User: Which surface of this Marinobacter ACT domain-containing protein does the nanobody cover?

Target: MSQPTAQEYQIDCQMTSEPAALERLCQVVRVRGFEVTDVNASLRDQQWRIALTVRGSRSVEMLRKQLEKLHTVERVIADAALRVTQRSA

Starting nanobody: QVQLQESGGGSVQAGGSLTLSCAASGYTSSIYMTGWFRQAPGKENEGVAAILRSGGSTTYADSVKGRFTISRDNAKDTVYLRMNSLKPEDTAIYYCASLTSDRRTRPLDLYWGQGTQVTVSS

Here is the predicted structure of the unmutated complex.
């Protein structure tokens, strides 16, 4: 019996620096059931740019849509993490 | 769960220095990032600096780059914010916050300290 393979995704959120923005981000990620395997962050123009590496088998598009609904979030980009695997012929 | 306690705030003349500390206790192995935020009277809360647990990468708001340095002492579970060349506009309550992920079922949580006042006189 095969199991769904968990995939890694890069989620880039640009948001206001308000404490509520970060709290809401945490709530949405938790509810969608993705594991966070890395966090990166930068500050620019008084905004947080939060980059998460997440892993899960659920729909990342649904995660992205939920994050975009937050009024403190200006932009969300979600991409599959690039994976390069060499194969022997 | 994680608890954070700030310390090191106070009053200083413009051009002076202060070092803030953010001591973490509890499930500190779950912390991925700790950051400093500040709120001046009548202004929105803003991010100041952050340090990532993995790799120790740092980031700073443009307004404090070159003046503030964030660092971490893993043996003490403490993050520091060394603030040099302080200006009156740096006057604020400073808060630390940590983003955590402690299990697969709790992918991201946020914990806050209670805040410490920094006052810079001209």
């Amino acid at each position: 019996m095969s199991q769904p393979t968990a995939q890694e995704y890069q989620i880039d959120c640009q948001m206001t620096s308000e404490p509520a923005a970060l709290e809401r981000l945490c709530q949405v990620v938790r509810v969608r059931g993705f594991e966070v395997t890395d966090v990166n962050a930068s500050l620019r123009d008084q905004q947080w740019r939060i980059a998460l590496t997440v892993r899960g088998s659920r729909s990342v598009e649904m995660l992205r849509k939920q994050l975009e609904k937050l009024h403190t979030v200006e932009r969300v980009i979600a991409d599959a993490a690039l994976r390069v695997t060499q194969r022997s012929a | 769960q994680v608890q954070l306690q700030e310390s090191g705030g106070g009053s200083v003349q413009a051009g002076g220095s202060l070092t803030l500390s953010c001591a973490a206790s509890g499930y500190t192995s779950s912390i991925y990032m700790t950051g400093w935020f500040r709120q001046a009277p009548g202004k929105e809360n803003e991010g100041v600096a952050a340090i990532l647990r993995s790799g120790g990468s740092t980031t700073y708001a443009d307004s404090v780059k070159g003046r503030f340095t964030i660092s971490r002492d893993n043996a003490k579970d403490t993050v520091y914010l060394r603030m040099n060349s302080l200006k009156p506009e740096d006057t604020a309550i400073y808060y630390c916050a940590s983003l955590t992920s402690d299990r697969r079922t709790r992918p991201l949580d946020l914990y806050w300290g209670q805040g410490t006042q920094v006052t810079v006189s001209s």

Model: It covers a helix, the neighbouring strands and adjoining loops. All structures and outcomes here are computed predictions, not laboratory measurements. Numbering runs sequentially along each chain, without an antibody scheme.

User: Taking the best design so far as the baseline at each step, what does Leu52Ile/Pro107Arg do?

Model: Predicted affinity is higher, and both replacements are kept. In CDR2, Ile52 meets target Asn40 as leucine did. In CDR3, Arg107 lies against target Arg30 as proline did, now bringing like charges together. These contacts don't explain the gain.

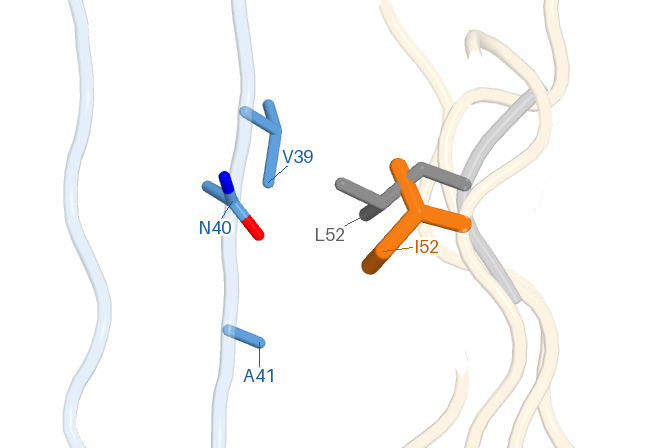
Leu52Ile near target Asn40, with the old side chain gray, the new one orange and target residues blue. Only one of the repeated predictions is pictured each time, with dashes for its possible hydrogen bonds; the text counts only contacts that most of the models share.

User: And Ser30Gly/Asp109Tyr?

Model: Predicted affinity is much higher, making this the baseline. Binder position 30 has no steady contact either way. Tyr109 trades aspartate's salt bridge for packing against target Arg30, and a hydrogen bond to target Val36's backbone passes from binder Ser101 to Tyr32. An aromatic ring may suit arginine's flat charged group, though neither replacement is isolated.

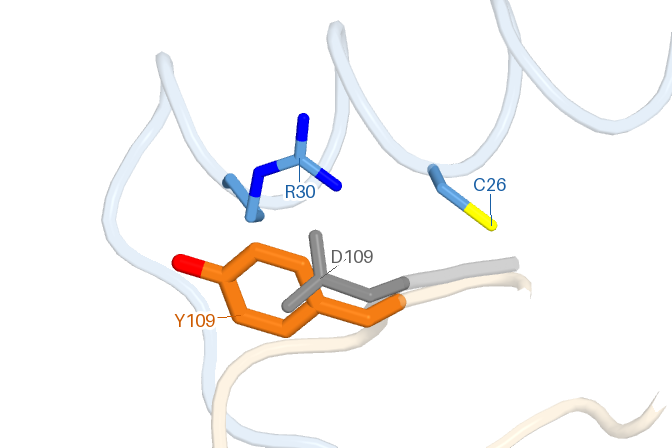
Asp109Tyr beside target Cys26 and Arg30.

User: What about Ser54Gly/Leu108Phe?

Model: The pair is dropped, with much lower predicted affinity and no reliable pose. Binder Ser54 only grazes target Asp38, whereas Leu108 nestles against target Cys26, Val36 and Leu52, between helix and strands. A ring may be too bulky there.

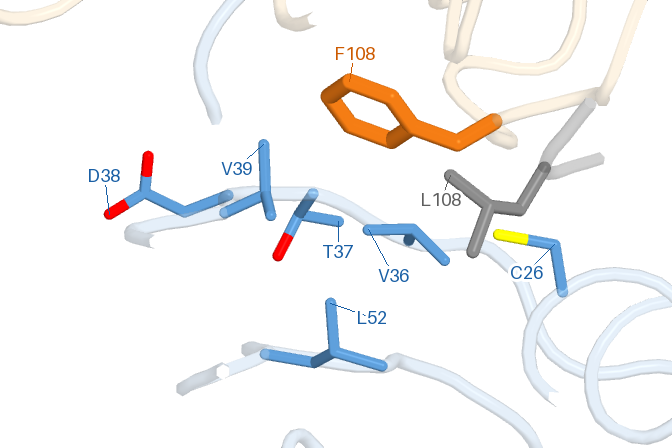
Leu108Phe among target Cys26, Val36 and Leu52.

User: How does Arg107Leu/Tyr109His fare?

Model: It gives higher predicted affinity and is carried forward. Leu107 retains arginine's contacts with target Arg30 and Gly33, while His109 keeps a ring against that same Arg30. Removing a positive charge beside it may help.

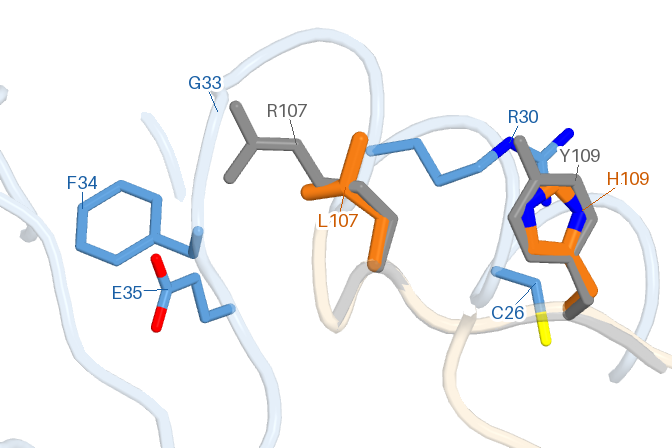
Arg107Leu/Tyr109His near target Arg30 and Gly33.

User: Ser57Phe/Leu108Tyr?

Model: Predicted affinity is far lower, so the baseline stands. No dependable pose emerges. Binder Ser57 only brushes target Asn40, while tyrosine may crowd leucine's site by target Val36, but either new ring could be responsible.

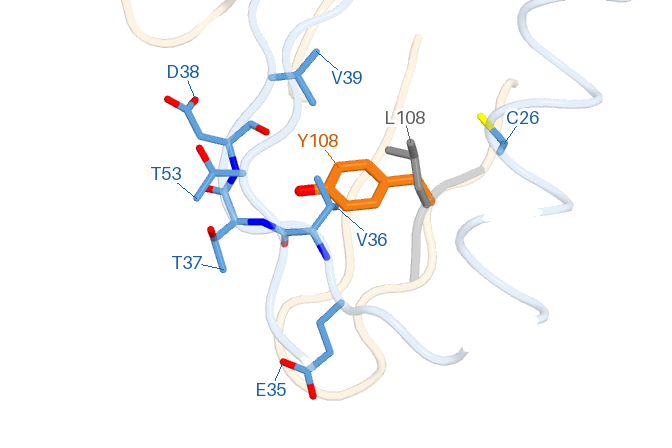
Leu108Tyr laid onto the earlier pose, near target Cys26 and Val36.

User: What happens with Tyr32Phe/Leu108Phe?

Model: Much lower predicted affinity rules it out. Without its hydroxyl, CDR1 residue 32 loses a hydrogen bond to target Thr37's backbone, and it touches only Val39 on that strand. Phe108 keeps target Val36 but loses Cys26 and Leu52. Binder Arg106 and His109 also lose contacts, suggesting that CDR3 is displaced.

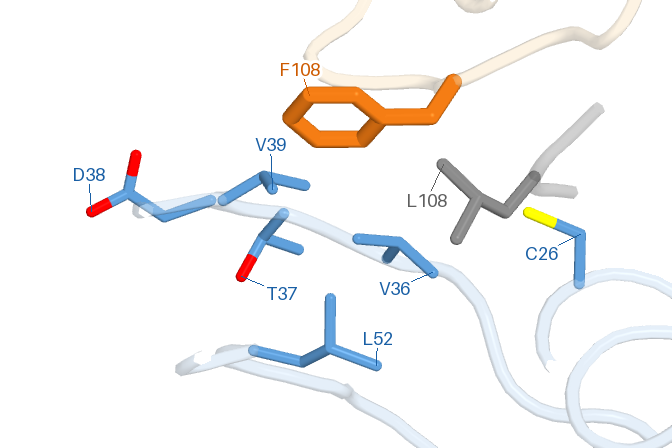
Leu108Phe beside target Cys26, Val36 and Val39.

User: And Ile52Arg/Leu108Ile?

Model: Predicted affinity is much lower, and neither is kept. The model cannot place this variant reliably. Arginine may fit poorly where binder Ile52 meets target Asn40 and Ala41, and isoleucine at 108 changes the shape offered to target Val36.

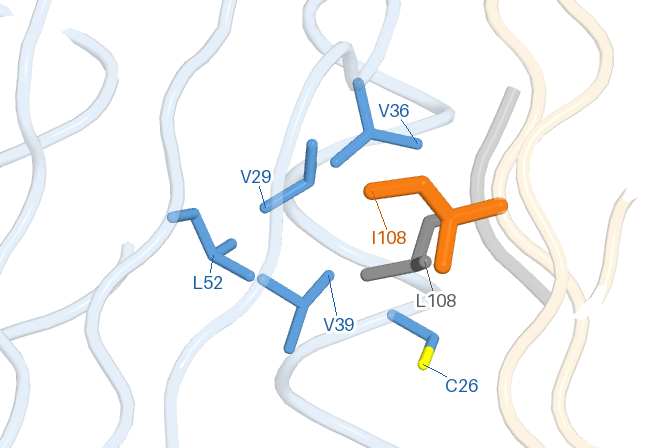
Leu108Ile laid onto the earlier pose, near target Cys26, Val36 and Leu52.

User: What of Ala50Tyr/Leu110Ile?

Model: This step is discarded for much lower predicted affinity. Tyr50 keeps alanine's contact with target Trp48, hydrogen-bonds to it and reaches Leu43. Ile110 adds target Cys26 to leucine's partners, Leu22 and Glu23. However, binder Thr59 loses its hydrogen bond to target Leu43's backbone, so the extra contacts may come at the expense of fit.

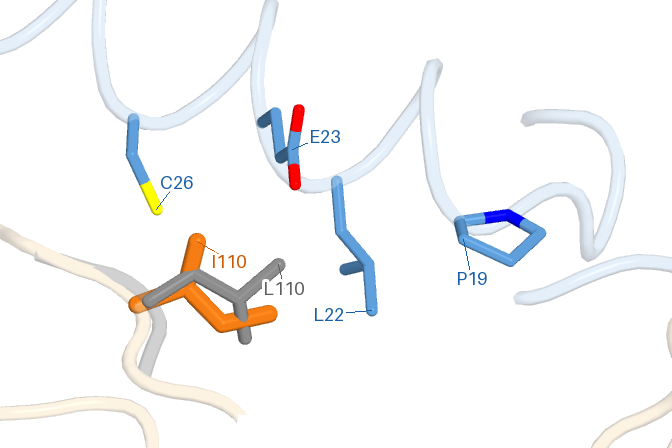
Leu110Ile against target Leu22, Glu23 and Cys26.

User: Tyr32Leu/His109Tyr?

Model: Predicted affinity is higher, and both join the baseline. Leu32 keeps target Asp38 and Val39, giving up tyrosine's contacts with Val36 and Thr37. Tyr109, like histidine, rests on target Arg30. Binder Met33 gains packing against target Val39, and binder Ser101 bonds to target Val36's backbone, so leucine at 32 may let others settle closer.

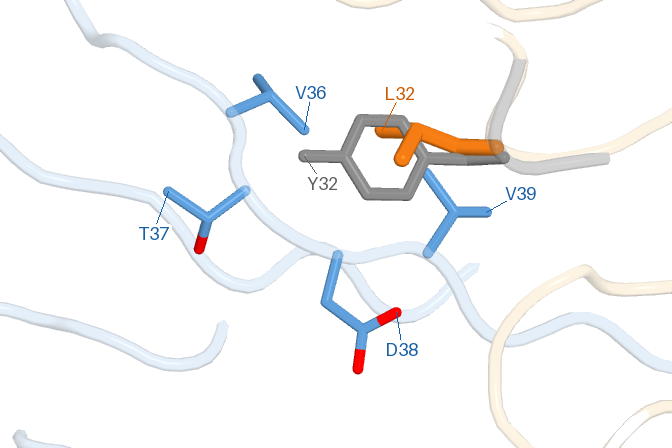
Tyr32Leu along target Val36 to Val39.

User: How about Ser54His/Thr59Met?

Model: The baseline stays, since predicted affinity is lower. His54, like serine, hardly reaches target Asp38. Met59 spreads over target Ala41, Ser42, Leu43 and Trp48 but loses threonine's hydrogen bond to the Leu43 backbone. Binder Gly47 and Ala50 also lose contacts. Broader packing apparently fails to compensate.

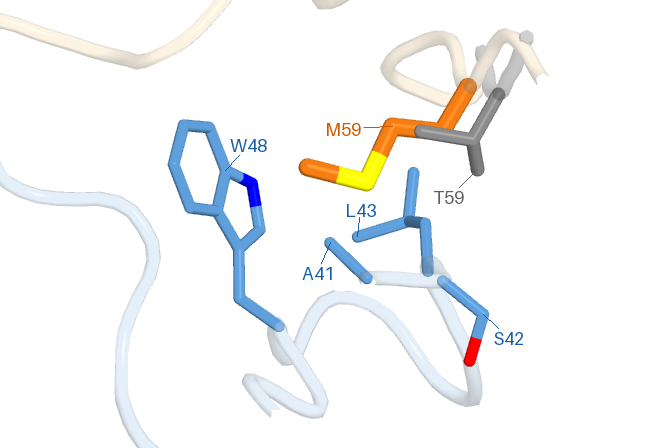
Thr59Met near target Ser42, Leu43 and Trp48.

User: And Leu108Ile/Tyr109Asp?

Model: Predicted affinity comes out lower, so neither is adopted. Ile108 touches target Val29 instead of target Leu52, and Asp109 exchanges ring packing for a salt bridge with target Arg30. Binder Leu32, Met33 and Ser101 lose contacts. Pairing charges does not guarantee a gain, perhaps because they must shed water.

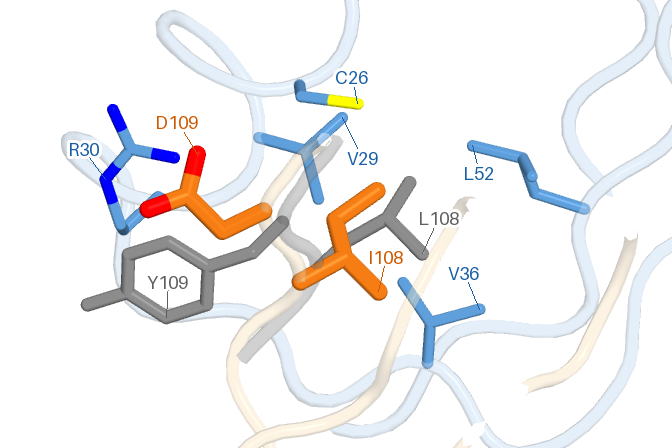
Leu108Ile/Tyr109Asp near target Val29, Arg30 and Leu52.

User: What does Leu107Pro/Tyr109Asp do?

Model: Restoring these starting residues gives much lower predicted affinity and is rejected. The salt bridge to target Arg30 returns, but Pro107 lacks leucine's contact with target Gly33, and binder Arg106 loses its backbone hydrogen bond with target Val36. Proline's rigidity may contribute, as may losing the aromatic ring.

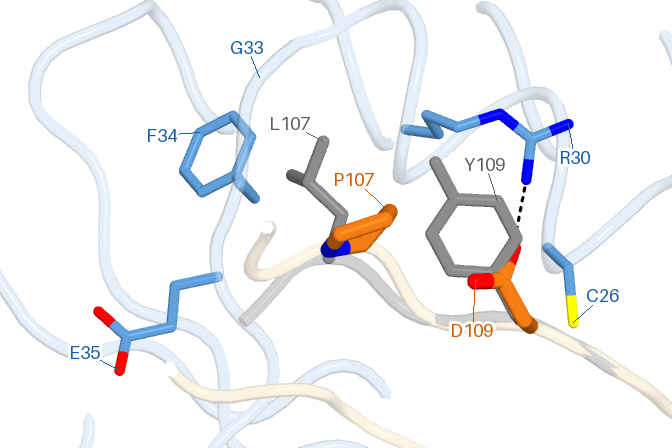
Leu107Pro/Tyr109Asp beside target Arg30 and Gly33.

User: Arg106Asn/Leu110Lys?

Model: Predicted affinity is far lower, with no trustworthy pose, and the baseline holds. Binder Arg106 normally lies against target Glu35, and Leu110 against target Leu22 and Glu23. Shortening the first and charging the second could disrupt both patches.

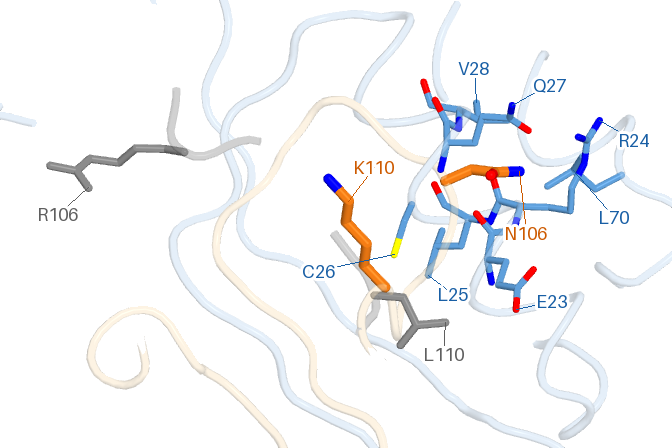
Arg106Asn/Leu110Lys laid onto the earlier pose, near target Glu23 and Cys26.

User: How does Leu32Val/Leu108Ile fare?

Model: Much lower predicted affinity leaves the baseline in place. The shorter Val32 keeps target Val39 but no longer reaches Asp38, and Ile108 again swaps target Leu52 for Val29. Binder Met33 loses target Trp48, and binder Leu107 loses target Gly33. Both new side chains branch next to the backbone, which may fit less well than leucine despite their similar chemistry.

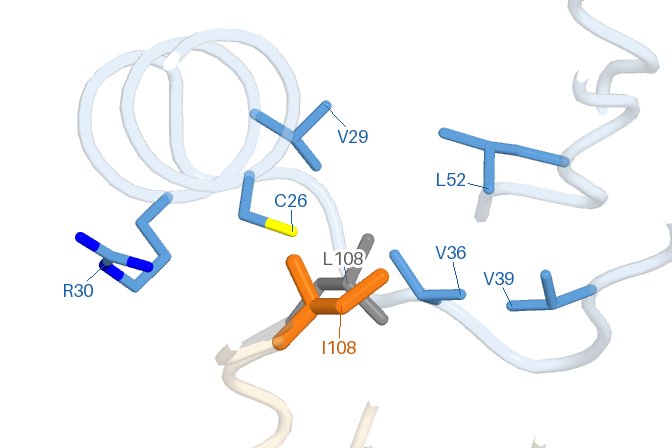
Leu108Ile among target Cys26, Val29, Val36 and Leu52.

User: What about Ile52Leu/Arg106Ile?

Model: It is set aside with much lower predicted affinity and an uncertain pose. Binder Ile52 normally touches target Asn40 and Ala41, but the starting design docks with leucine there. That casts suspicion on Ile106, which removes a positive charge beside target Glu35, without proving it responsible.

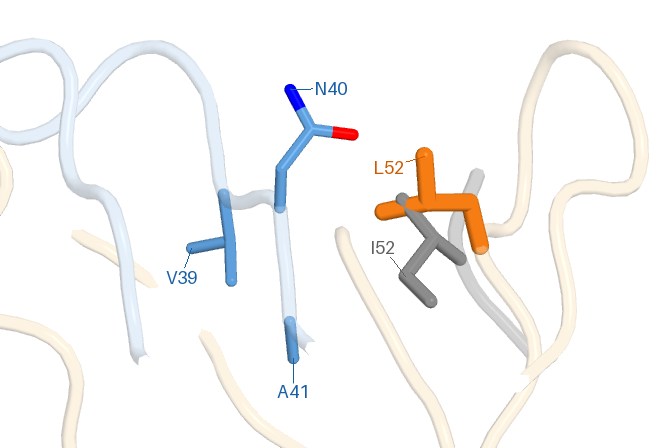
Ile52Leu laid onto the earlier pose, near target Asn40 and Ala41.

User: And Met33Tyr/Leu110Val?

Model: Neither is retained, as predicted affinity is far lower and no convincing placement appears. In the baseline, CDR1's flexible Met33 touches target Val39 and Trp48, while binder Leu110 covers target Leu22 and Glu23. A rigid ring might crowd the first site, and valine might fall short of the second.

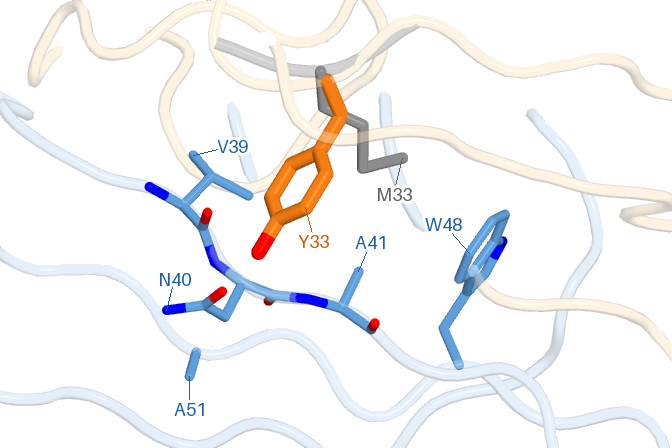
Met33Tyr laid onto the earlier pose, near target Val39 and Trp48.

User: What happens with Leu99Tyr/Leu108Ser?

Model: Predicted affinity is much lower, so the baseline is unchanged. In CDR3, Tyr99 turns leucine's glancing contact into packing against target Leu22, Cys26, Val36 and Val39. Ser108 keeps its backbone hydrogen bond to target Arg30 but loses target Cys26 and Leu52, and binder Arg106 no longer bonds with target Val36. The added ring apparently cannot make up for a small polar residue in leucine's hydrophobic site.

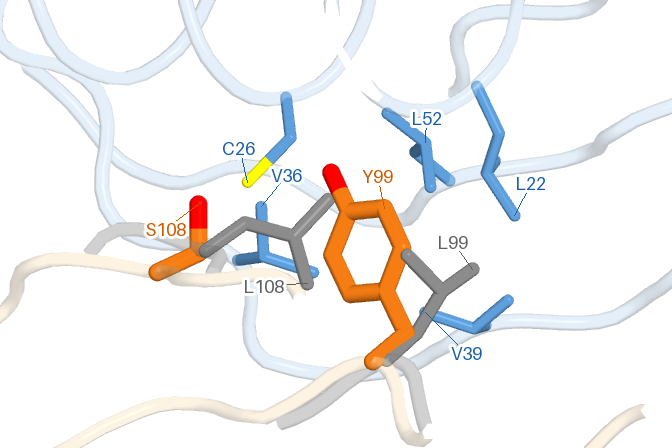
Leu99Tyr/Leu108Ser near target Leu22, Cys26, Val36 and Leu52.

User: Which design is best overall?

Model: It is the baseline formed at the Tyr32Leu/His109Tyr step. Relative to the start it carries Ser30Gly/Tyr32Leu/Leu52Ile/Pro107Leu/Asp109Tyr, with much higher predicted affinity and a confidently modelled interface.

Final nanobody: QVQLQESGGGSVQAGGSLTLSCAASGYTSGILMTGWFRQAPGKENEGVAAIIRSGGSTTYADSVKGRFTISRDNAKDTVYLRMNSLKPEDTAIYYCASLTSDRRTRLLYLYWGQGTQVTVSS

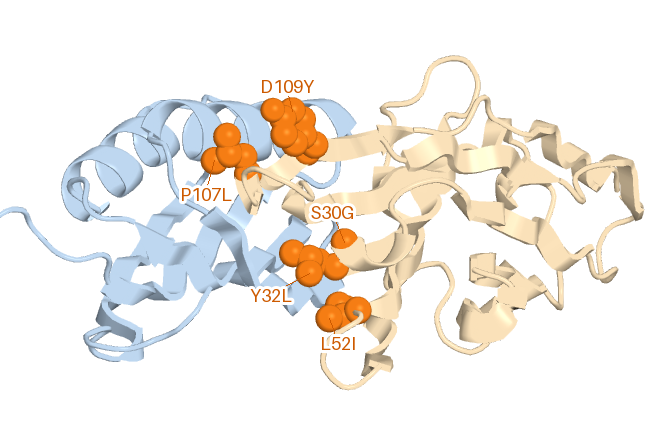
The final complex, with the target pale blue, the binder pale orange and side chains that differ from the start as orange spheres.

User: What does this target want from a binder?

Model: The predictions favor a hydrophobic stretch of CDR3 between the helix and strands, although paired replacements make each preference an inference. Binder Leu108 sits at its centre, against target Cys26, Val36 and Leu52, and every variant replacing it has lower predicted affinity. Around it, they favor leucine at 107 and an aromatic ring at 109 against target Arg30, leucine at 110 against target Leu22, and arginine at 106 beside target Glu35.

Along the strands, they favor binder Leu32 and Met33 over target Val39, isoleucine at 52 by target Asn40, a small residue at 50 by target Trp48, and threonine at 59 bonding to target Leu43's backbone. They disfavor rings, isoleucine or serine at 108, giving up the ring at 109 for a salt bridge, and extra bulk that costs hydrogen bonds to the target's backbone.